Side-chain edits in a minibinder against a eukaryotic acylphosphatase

The starting design was a 90-residue minibinder that rested its third and fourth helices against a eukaryotic acylphosphatase. All structures and statements about binding here came from computation, and nothing was measured.

Target sequence: MPRIKYEVFGKVQGVGFRATTQDLAQHIGSLTGYVRNTDRDTVEGEAQGTSARLDKFISGLEKSPAGRVDRVERHDVDEVSGENSFTA

Starting binder sequence: SLRKGREERIKREVKAGLEELIENISRMSVDEARRAFLRLHERLAEVVKYKPLYYRRPHARKRRRALNAKTLEDIKDVSEDEEKFIELIP

This is the structural model for those sequences.
């Protein structure tokens, strides 16, 4: 199962971005992972699912209805077994 | 459709109002700016209420941000976020 690490740059802390990202993952379905604030005014996390669902997830982050997103970076990481949810 | 036409007119109306609010905000009190934002926000609710929770929840959170705003900068921030949000509503 593909897994990515991602980081979101822009006006993304203090605007409901993490909760909105959980809603995005639920809306796409069959995605597990997490989202959290960083100490550098960004949001980061990991997401696991099919390549098509991960592409939808990244596109959804770029078009998030929370805050204002400047860019999203991503790279592949190793799969995690037994993960059943997308947490914030 | 007639509904999509109305929705696009409302979006344009609200976006124009937000641009005007942002442009003039330095000459307003916090209470005046909050009320102006909330009027526009309530107008936008006419579009958002027919959309999935994915859009309705961020809209509701912006209302809370405006109600809790302490400075003109807080109102300006949420107004700019709402302006971008309008472009994303299906």
């Amino acid at each position: 199962m593909p897994r990515i690490k991602y980081e979101v740059f822009g006006k993304v802390q203090g605007v409901g971005f993490r909760a909105t990202t959980q809603d995005l993952a639920q809306h796409i379905g069959s995605l597990t992972g997490y989202v959290r604030n960083t100490d550098r005014d960004t949001v980061e996390g990991e997401a696991q699912g099919t390549s098509a669902r991960l592409d939808k997830f990244i596109s959804g982050l770029e078009k998030s209805p929370a805050g204002r997103v400047d860019r999203v970076e991503r790279h592949d990481v190793d799969e995690v077994s037994g993960e059943n949810s997308f947490t914030a | 459709s007639l509904r999509k036409g109305r929705e696009e007119r409302i979006k344009r109306e609200v976006k124009a109002g937000l641009e005007e609010l942002i442009e003039n905000i330095s000459r307003m009190s916090v209470d005046e700016a909050r009320r102006a934002f909330l009027r526009l926000h309530e107008r936008l609710a006419e579009v958002v209420k027919y959309k999935p929770l994915y859009y309705r929840r961020p809209h509701a959170r912006k209302r809370r941000r405006a109600l809790n705003a302490k400075t003109l900068e807080d109102i300006k921030d949420v107004s700019e976020d709402e302006e971008k949000f309008i472009e994303l509503i299906p």

The binder's third helix lay against the target helix carrying Thr20, Asp23 and Leu24 and reached the loop at target Pro65. Its fourth helix followed that loop and met target Lys11 and Arg68 with acidic side chains. Each candidate was compared with the reference, the best design up to that point.

The first candidate carried Asp81Ser, in the fourth helix, where the aspartate lay against target Gly67 and formed a salt bridge with Arg68. Per the model, binding moved sharply downward. No reliable pose emerged, perhaps because serine was too short to reach polar partners on the target.

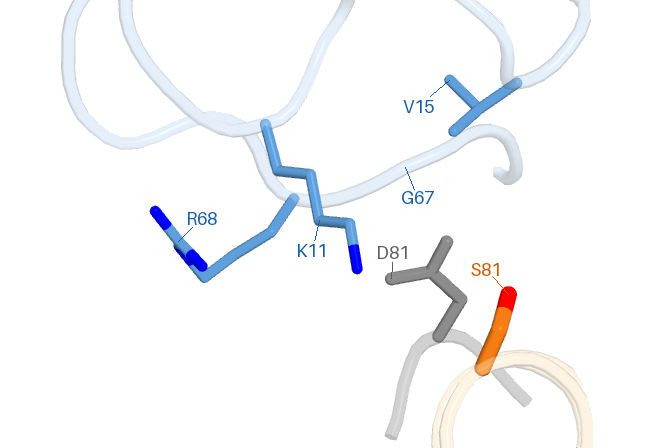
Asp81Ser near target Lys11, Val15, Gly67 and Arg68, with the old side chain gray, the new one orange and target residues blue. Each close-up shows one of several predicted models, with close polar atoms joined by dashes; the text follows the consensus of the predictions, so the two can differ.

Arg65Glu and Asp81Phe together changed a third-helix arginine near the like charge of target Lys11 and the same salt-bridging aspartate. With these introduced, predicted binding was far looser. The complex could not be placed with confidence, and although phenylalanine might have suited this polar spot poorly, either edit could have been responsible.

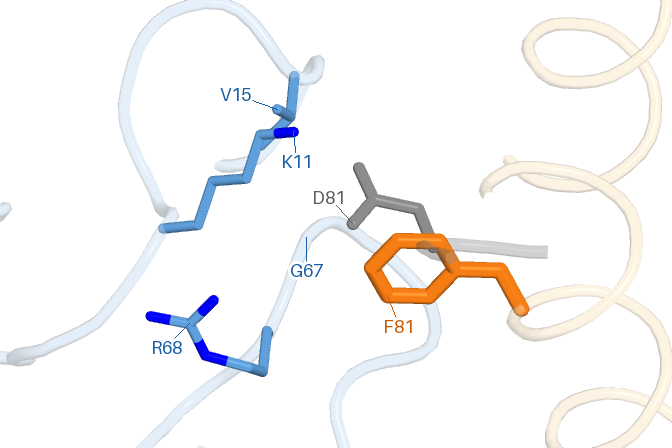
Asp81Phe near target Lys11, Val15, Gly67 and Arg68.

Glu80Ile replaced the fourth helix's other salt-bridge partner for target Arg68. For this binder, the edit was predicted to hinder binding greatly. The pose became uncertain, suggesting that the starting arrangement relied on a charge pairing that isoleucine could not supply.

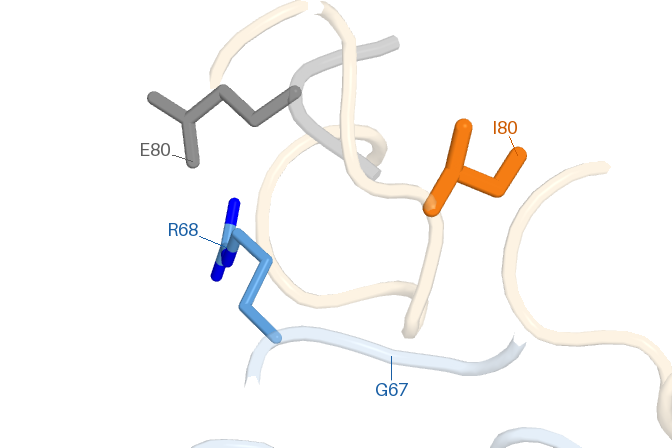
Glu80Ile overlaid on the reference pose, with target Gly67 and Arg68.

Tyr54Gln altered a third-helix residue that nestled against target Thr20, Asp23, Leu24 and Pro65. The computed consequence was greatly weakened binding. No dependable pose was found, and polar glutamine was probably a poor cover for this partly hydrophobic patch.

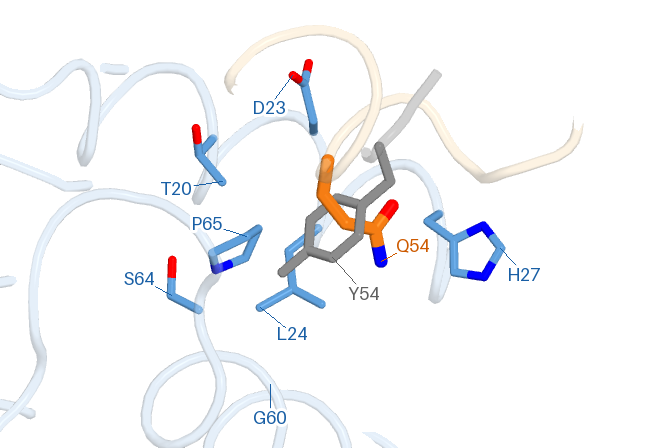
Tyr54Gln with target residues including Thr20, Asp23, Leu24 and Pro65.

Pro58Ile changed a third-helix proline that touched target Pro65. Against the reference, the predicted advantage went to the variant by a wide margin, and it became the new reference. Ile58 touched both target Thr20 and Pro65, plausibly filling the space between them while removing a residue that strains helices. Binder Tyr54 left those two residues for target His27, and binder Arg57 gained a hydrogen bond to target Gln26.

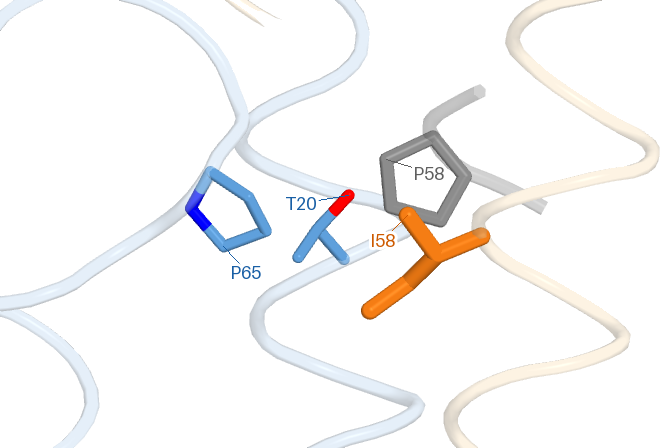
Pro58Ile with target Thr20 and Pro65.

Asp81Asn and Phe85Leu came together in the fourth helix. The aspartate now touched target Ala66 and hydrogen-bonded to the Gly67 backbone, while the phenylalanine rested on Pro65. Modelled binding moved upward, and both edits were kept. Asn81 retained the hydrogen bond and lay along target Pro65, Ala66 and Gly67, whereas Leu85 only grazed Pro65. A neutral amide may have suited the loop backbone, though neither edit was tested alone.

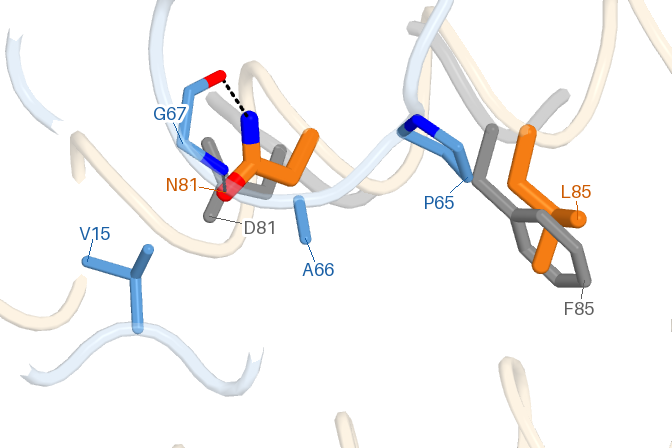
Asp81Asn and Phe85Leu with target Val15, Pro65, Ala66 and Gly67.

Tyr54Met and Lys62Leu changed the third helix, where the tyrosine covered target Asp23, Leu24 and His27 and the lysine hydrogen-bonded to the Pro65 backbone. Introducing them gave tighter predicted binding, and this candidate became the reference. Met54 kept the tyrosine's partners, while Leu62 lost the hydrogen bond and scarcely reached Pro65. Binder Pro52 gained contact with target His27, as did binder Leu88 with target Lys63. Flexible methionine may have let the helices settle, but the credit could not be divided.

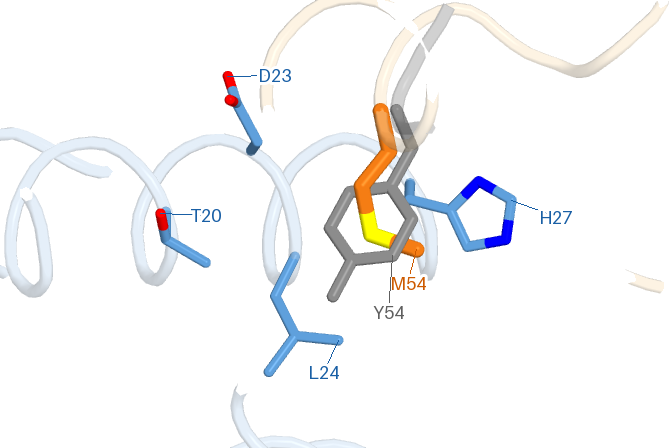
Tyr54Met with target Thr20, Asp23, Leu24 and His27.

Met54Leu and Arg57Gln altered that methionine on target Asp23, Leu24 and His27, and a nearby arginine salt-bridged to Asp23. The pair was predicted to hinder binding. Leu54 kept the same partners, but Gln57 merely touched Asp23, and contacts from binder Pro52 to target His27 and binder Asn81 to target Ala66 disappeared. Either the lost polar bond or leucine's branched shape could have mattered.

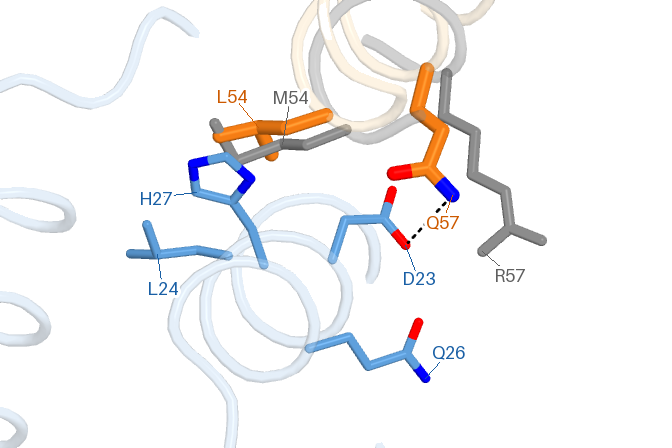
Met54Leu and Arg57Gln with target Asp23, Leu24, Gln26 and His27.

Leu88Asp replaced a fourth-helix leucine lying against target Lys63 and Pro65. The modelled consequence was weakened binding. Asp88 formed a salt bridge with Lys63 but left Pro65, so the charge pair apparently did not repay the lost nonpolar packing.

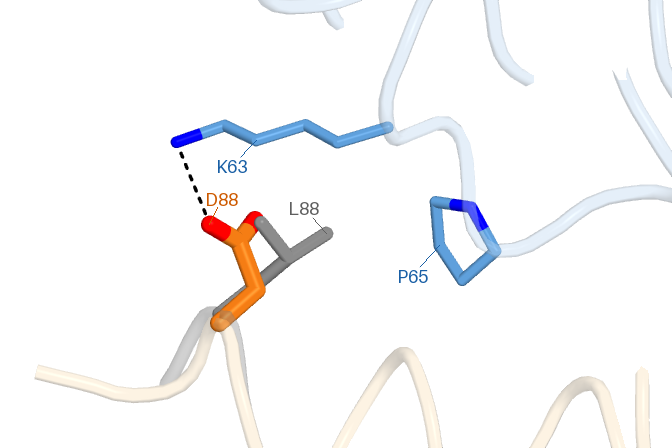
Leu88Asp with target Lys63 and Pro65.

Asn81Leu and Lys84Tyr changed two fourth-helix residues that each touched target Pro65 and hydrogen-bonded to the Gly67 backbone. The predicted advantage lay heavily with the reference. The variant had no trustworthy pose, possibly because leucine could not make such a bond and tyrosine was poorly shaped for it.

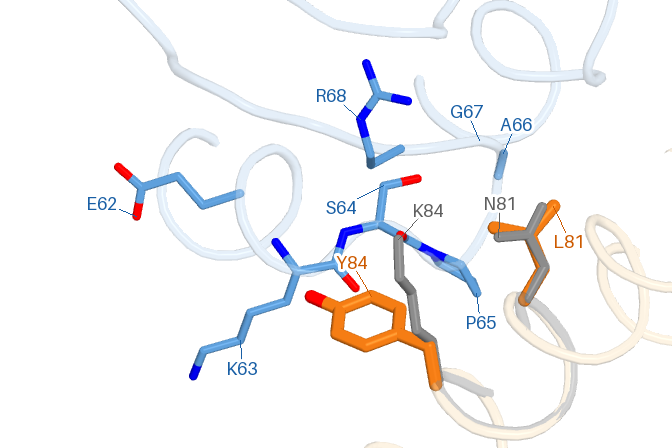
Asn81Leu and Lys84Tyr overlaid on the reference pose, with target residues Glu62 through Arg68.

Arg61Tyr replaced a third-helix arginine that touched target Ala19, hydrogen-bonded to Thr20 and formed a salt bridge with Asp23. Per the model, binding moved steeply downward. Tyr61 turned to target Val15 and Gly16, bonding to the Gly16 backbone, while binder Arg65 lost its hydrogen bond to the Val15 backbone. The new contacts seemed a poor exchange for arginine's hold on the target helix.

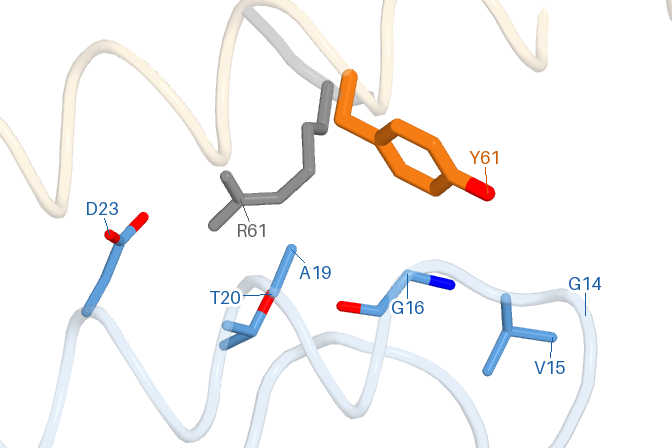
Arg61Tyr with target Gly14, Val15, Gly16, Ala19, Thr20 and Asp23.

Arg61Gln changed the same link to target Ala19, Thr20 and Asp23. With it introduced, predicted binding was much looser. Gln61 hydrogen-bonded to Thr20 and the Gly16 backbone but, like tyrosine, lost Ala19 and Asp23. Hydrogen bonding alone apparently could not replace arginine's reach and charge.

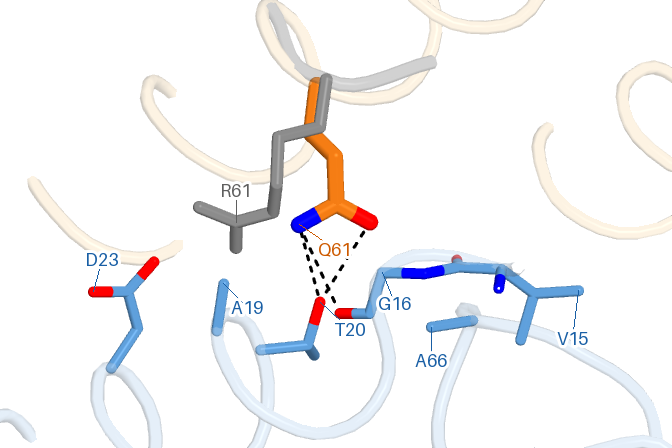
Arg61Gln with target Val15, Gly16, Ala19, Thr20, Asp23 and Ala66.

Lys84Asp reversed the charge of the lysine that lay on target Pro65 and bonded to the Gly67 backbone. This edit was predicted to hinder binding severely. No pose was convincing, and aspartate probably lacked both the long stem for packing and a hydrogen-bond donor.

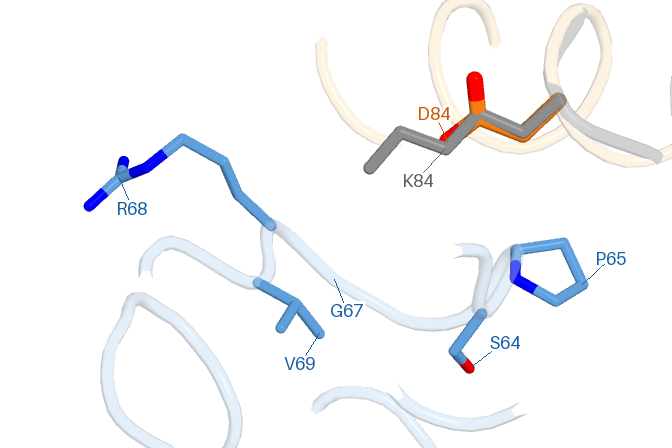
Lys84Asp overlaid on the reference pose, with target Ser64, Pro65, Gly67, Arg68 and Val69.

Pro52Tyr and Ile58Leu changed a binder loop proline touching target His27 and the isoleucine between target Thr20 and Pro65. The computed consequence was weakened binding. Both new residues kept those partners, but binder Arg65 lost its bond to the target Val15 backbone, and binder Asn81 left target Ala66. A small shift in fit was possible, though the contacts did not show which edit caused it.

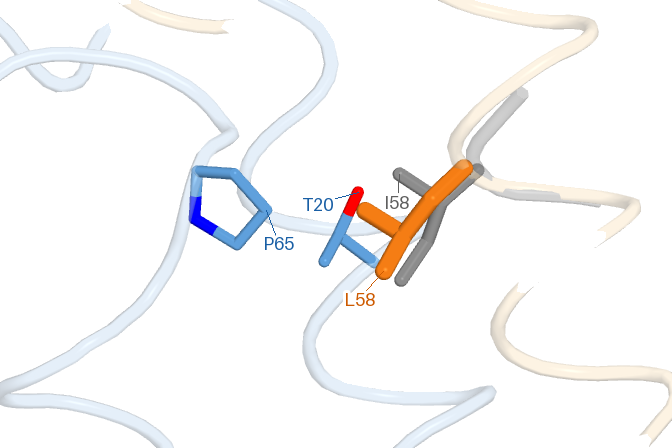
Ile58Leu with target Thr20 and Pro65.

Arg57His replaced the arginine that lay against target Asp23 and formed a salt bridge with it. Against the reference, predicted binding was roughly a tie, and the edit was not kept. His57 touched and hydrogen-bonded to Asp23, although binder Leu88 lost target Lys63. A hydrogen bond thus seemed able to stand in for the salt bridge here.

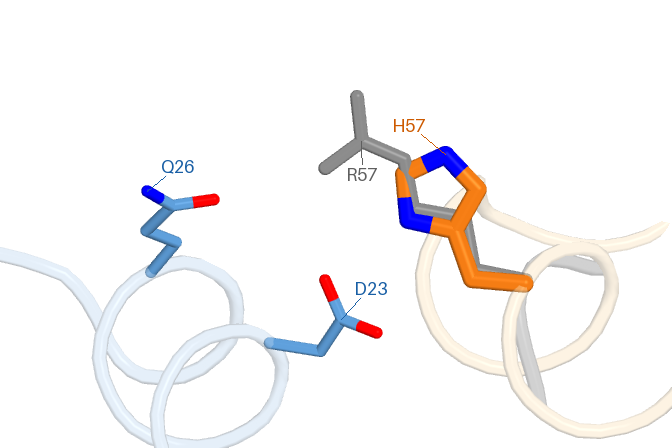
Arg57His with target Asp23 and Gln26.

Met54Val and Ile58Tyr changed the residues covering target Asp23, Leu24 and His27, and Thr20 and Pro65, respectively. Modelled binding moved downward. Val54 no longer reached Leu24, while Tyr58 kept the isoleucine's partners. Binder Pro52 left target His27, and binder Arg61 gained contact with target Gly16. Valine may have been too short or tyrosine too bulky.

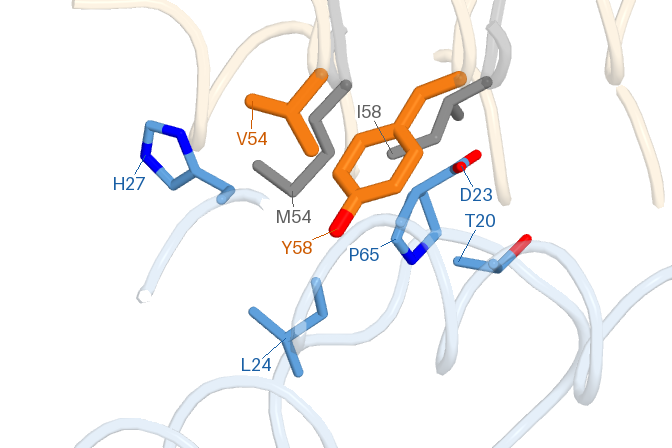
Met54Val and Ile58Tyr with target Thr20, Asp23, Leu24, His27 and Pro65.

Tyr55His and Arg57Tyr altered a third-helix tyrosine that only brushed target His27 and the arginine paired with Asp23. Introducing them gave far looser predicted binding. Without a reliable pose the cause remained unclear, although tyrosine might have fitted beside Asp23 less readily than histidine had.

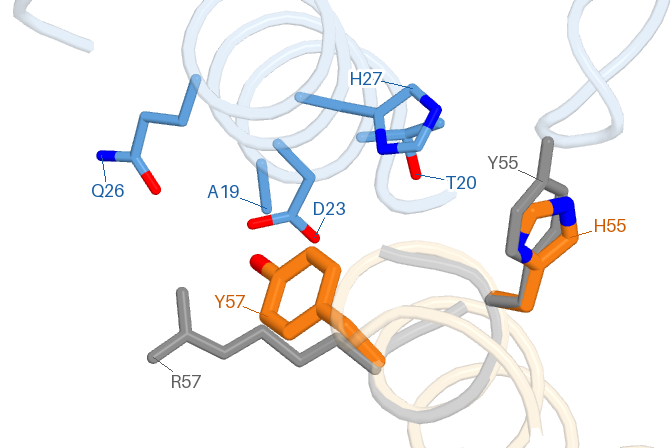
Tyr55His and Arg57Tyr overlaid on the reference pose, with target Ala19, Thr20, Asp23, Gln26 and His27.

The best design overall combined Tyr54Met, Pro58Ile, Lys62Leu, Asp81Asn and Phe85Leu. Its interface was modelled with confidence, and its predicted binding was far better than that of the starting design.

Final binder sequence: SLRKGREERIKREVKAGLEELIENISRMSVDEARRAFLRLHERLAEVVKYKPLMYRRIHARLRRRALNAKTLEDIKDVSENEEKLIELIP

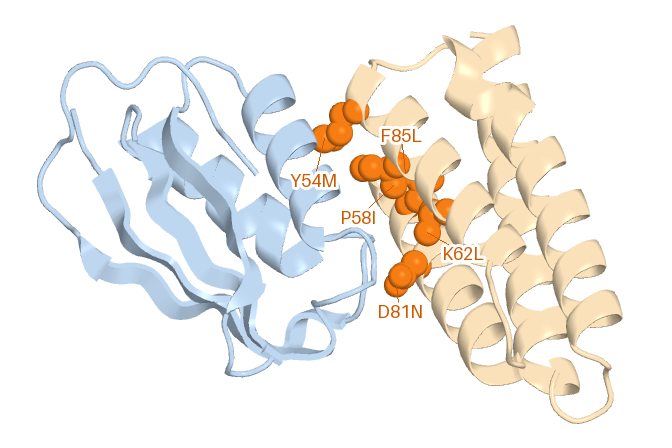
The final complex, with the target pale blue, the binder pale orange and the side chains that differ from the start as orange spheres.

Along the target helix, the predictions favored a binder with hydrophobic side chains of fitting length, namely methionine at 54 over target Leu24 and His27, and isoleucine at 58 between target Thr20 and Pro65. They favored arginine at 61 to engage target Thr20 and Asp23, whereas 57 accepted either arginine or histidine. Along the target loop, they favored asparagine at 81 and lysine at 84 for the Gly67 backbone, and leucine at 88 against Lys63 and Pro65. Binder Pro52, Arg65 and Asp77 completed the interface at target His27, Val15 and Lys11. Glu80 mattered in the starting design, although its salt bridge was absent from the final model. The predictions argued against proline at 58, glutamine at 54, serine at 81, neutral replacements at 61, and aspartate at 84 or 88, even where it offered a new salt bridge.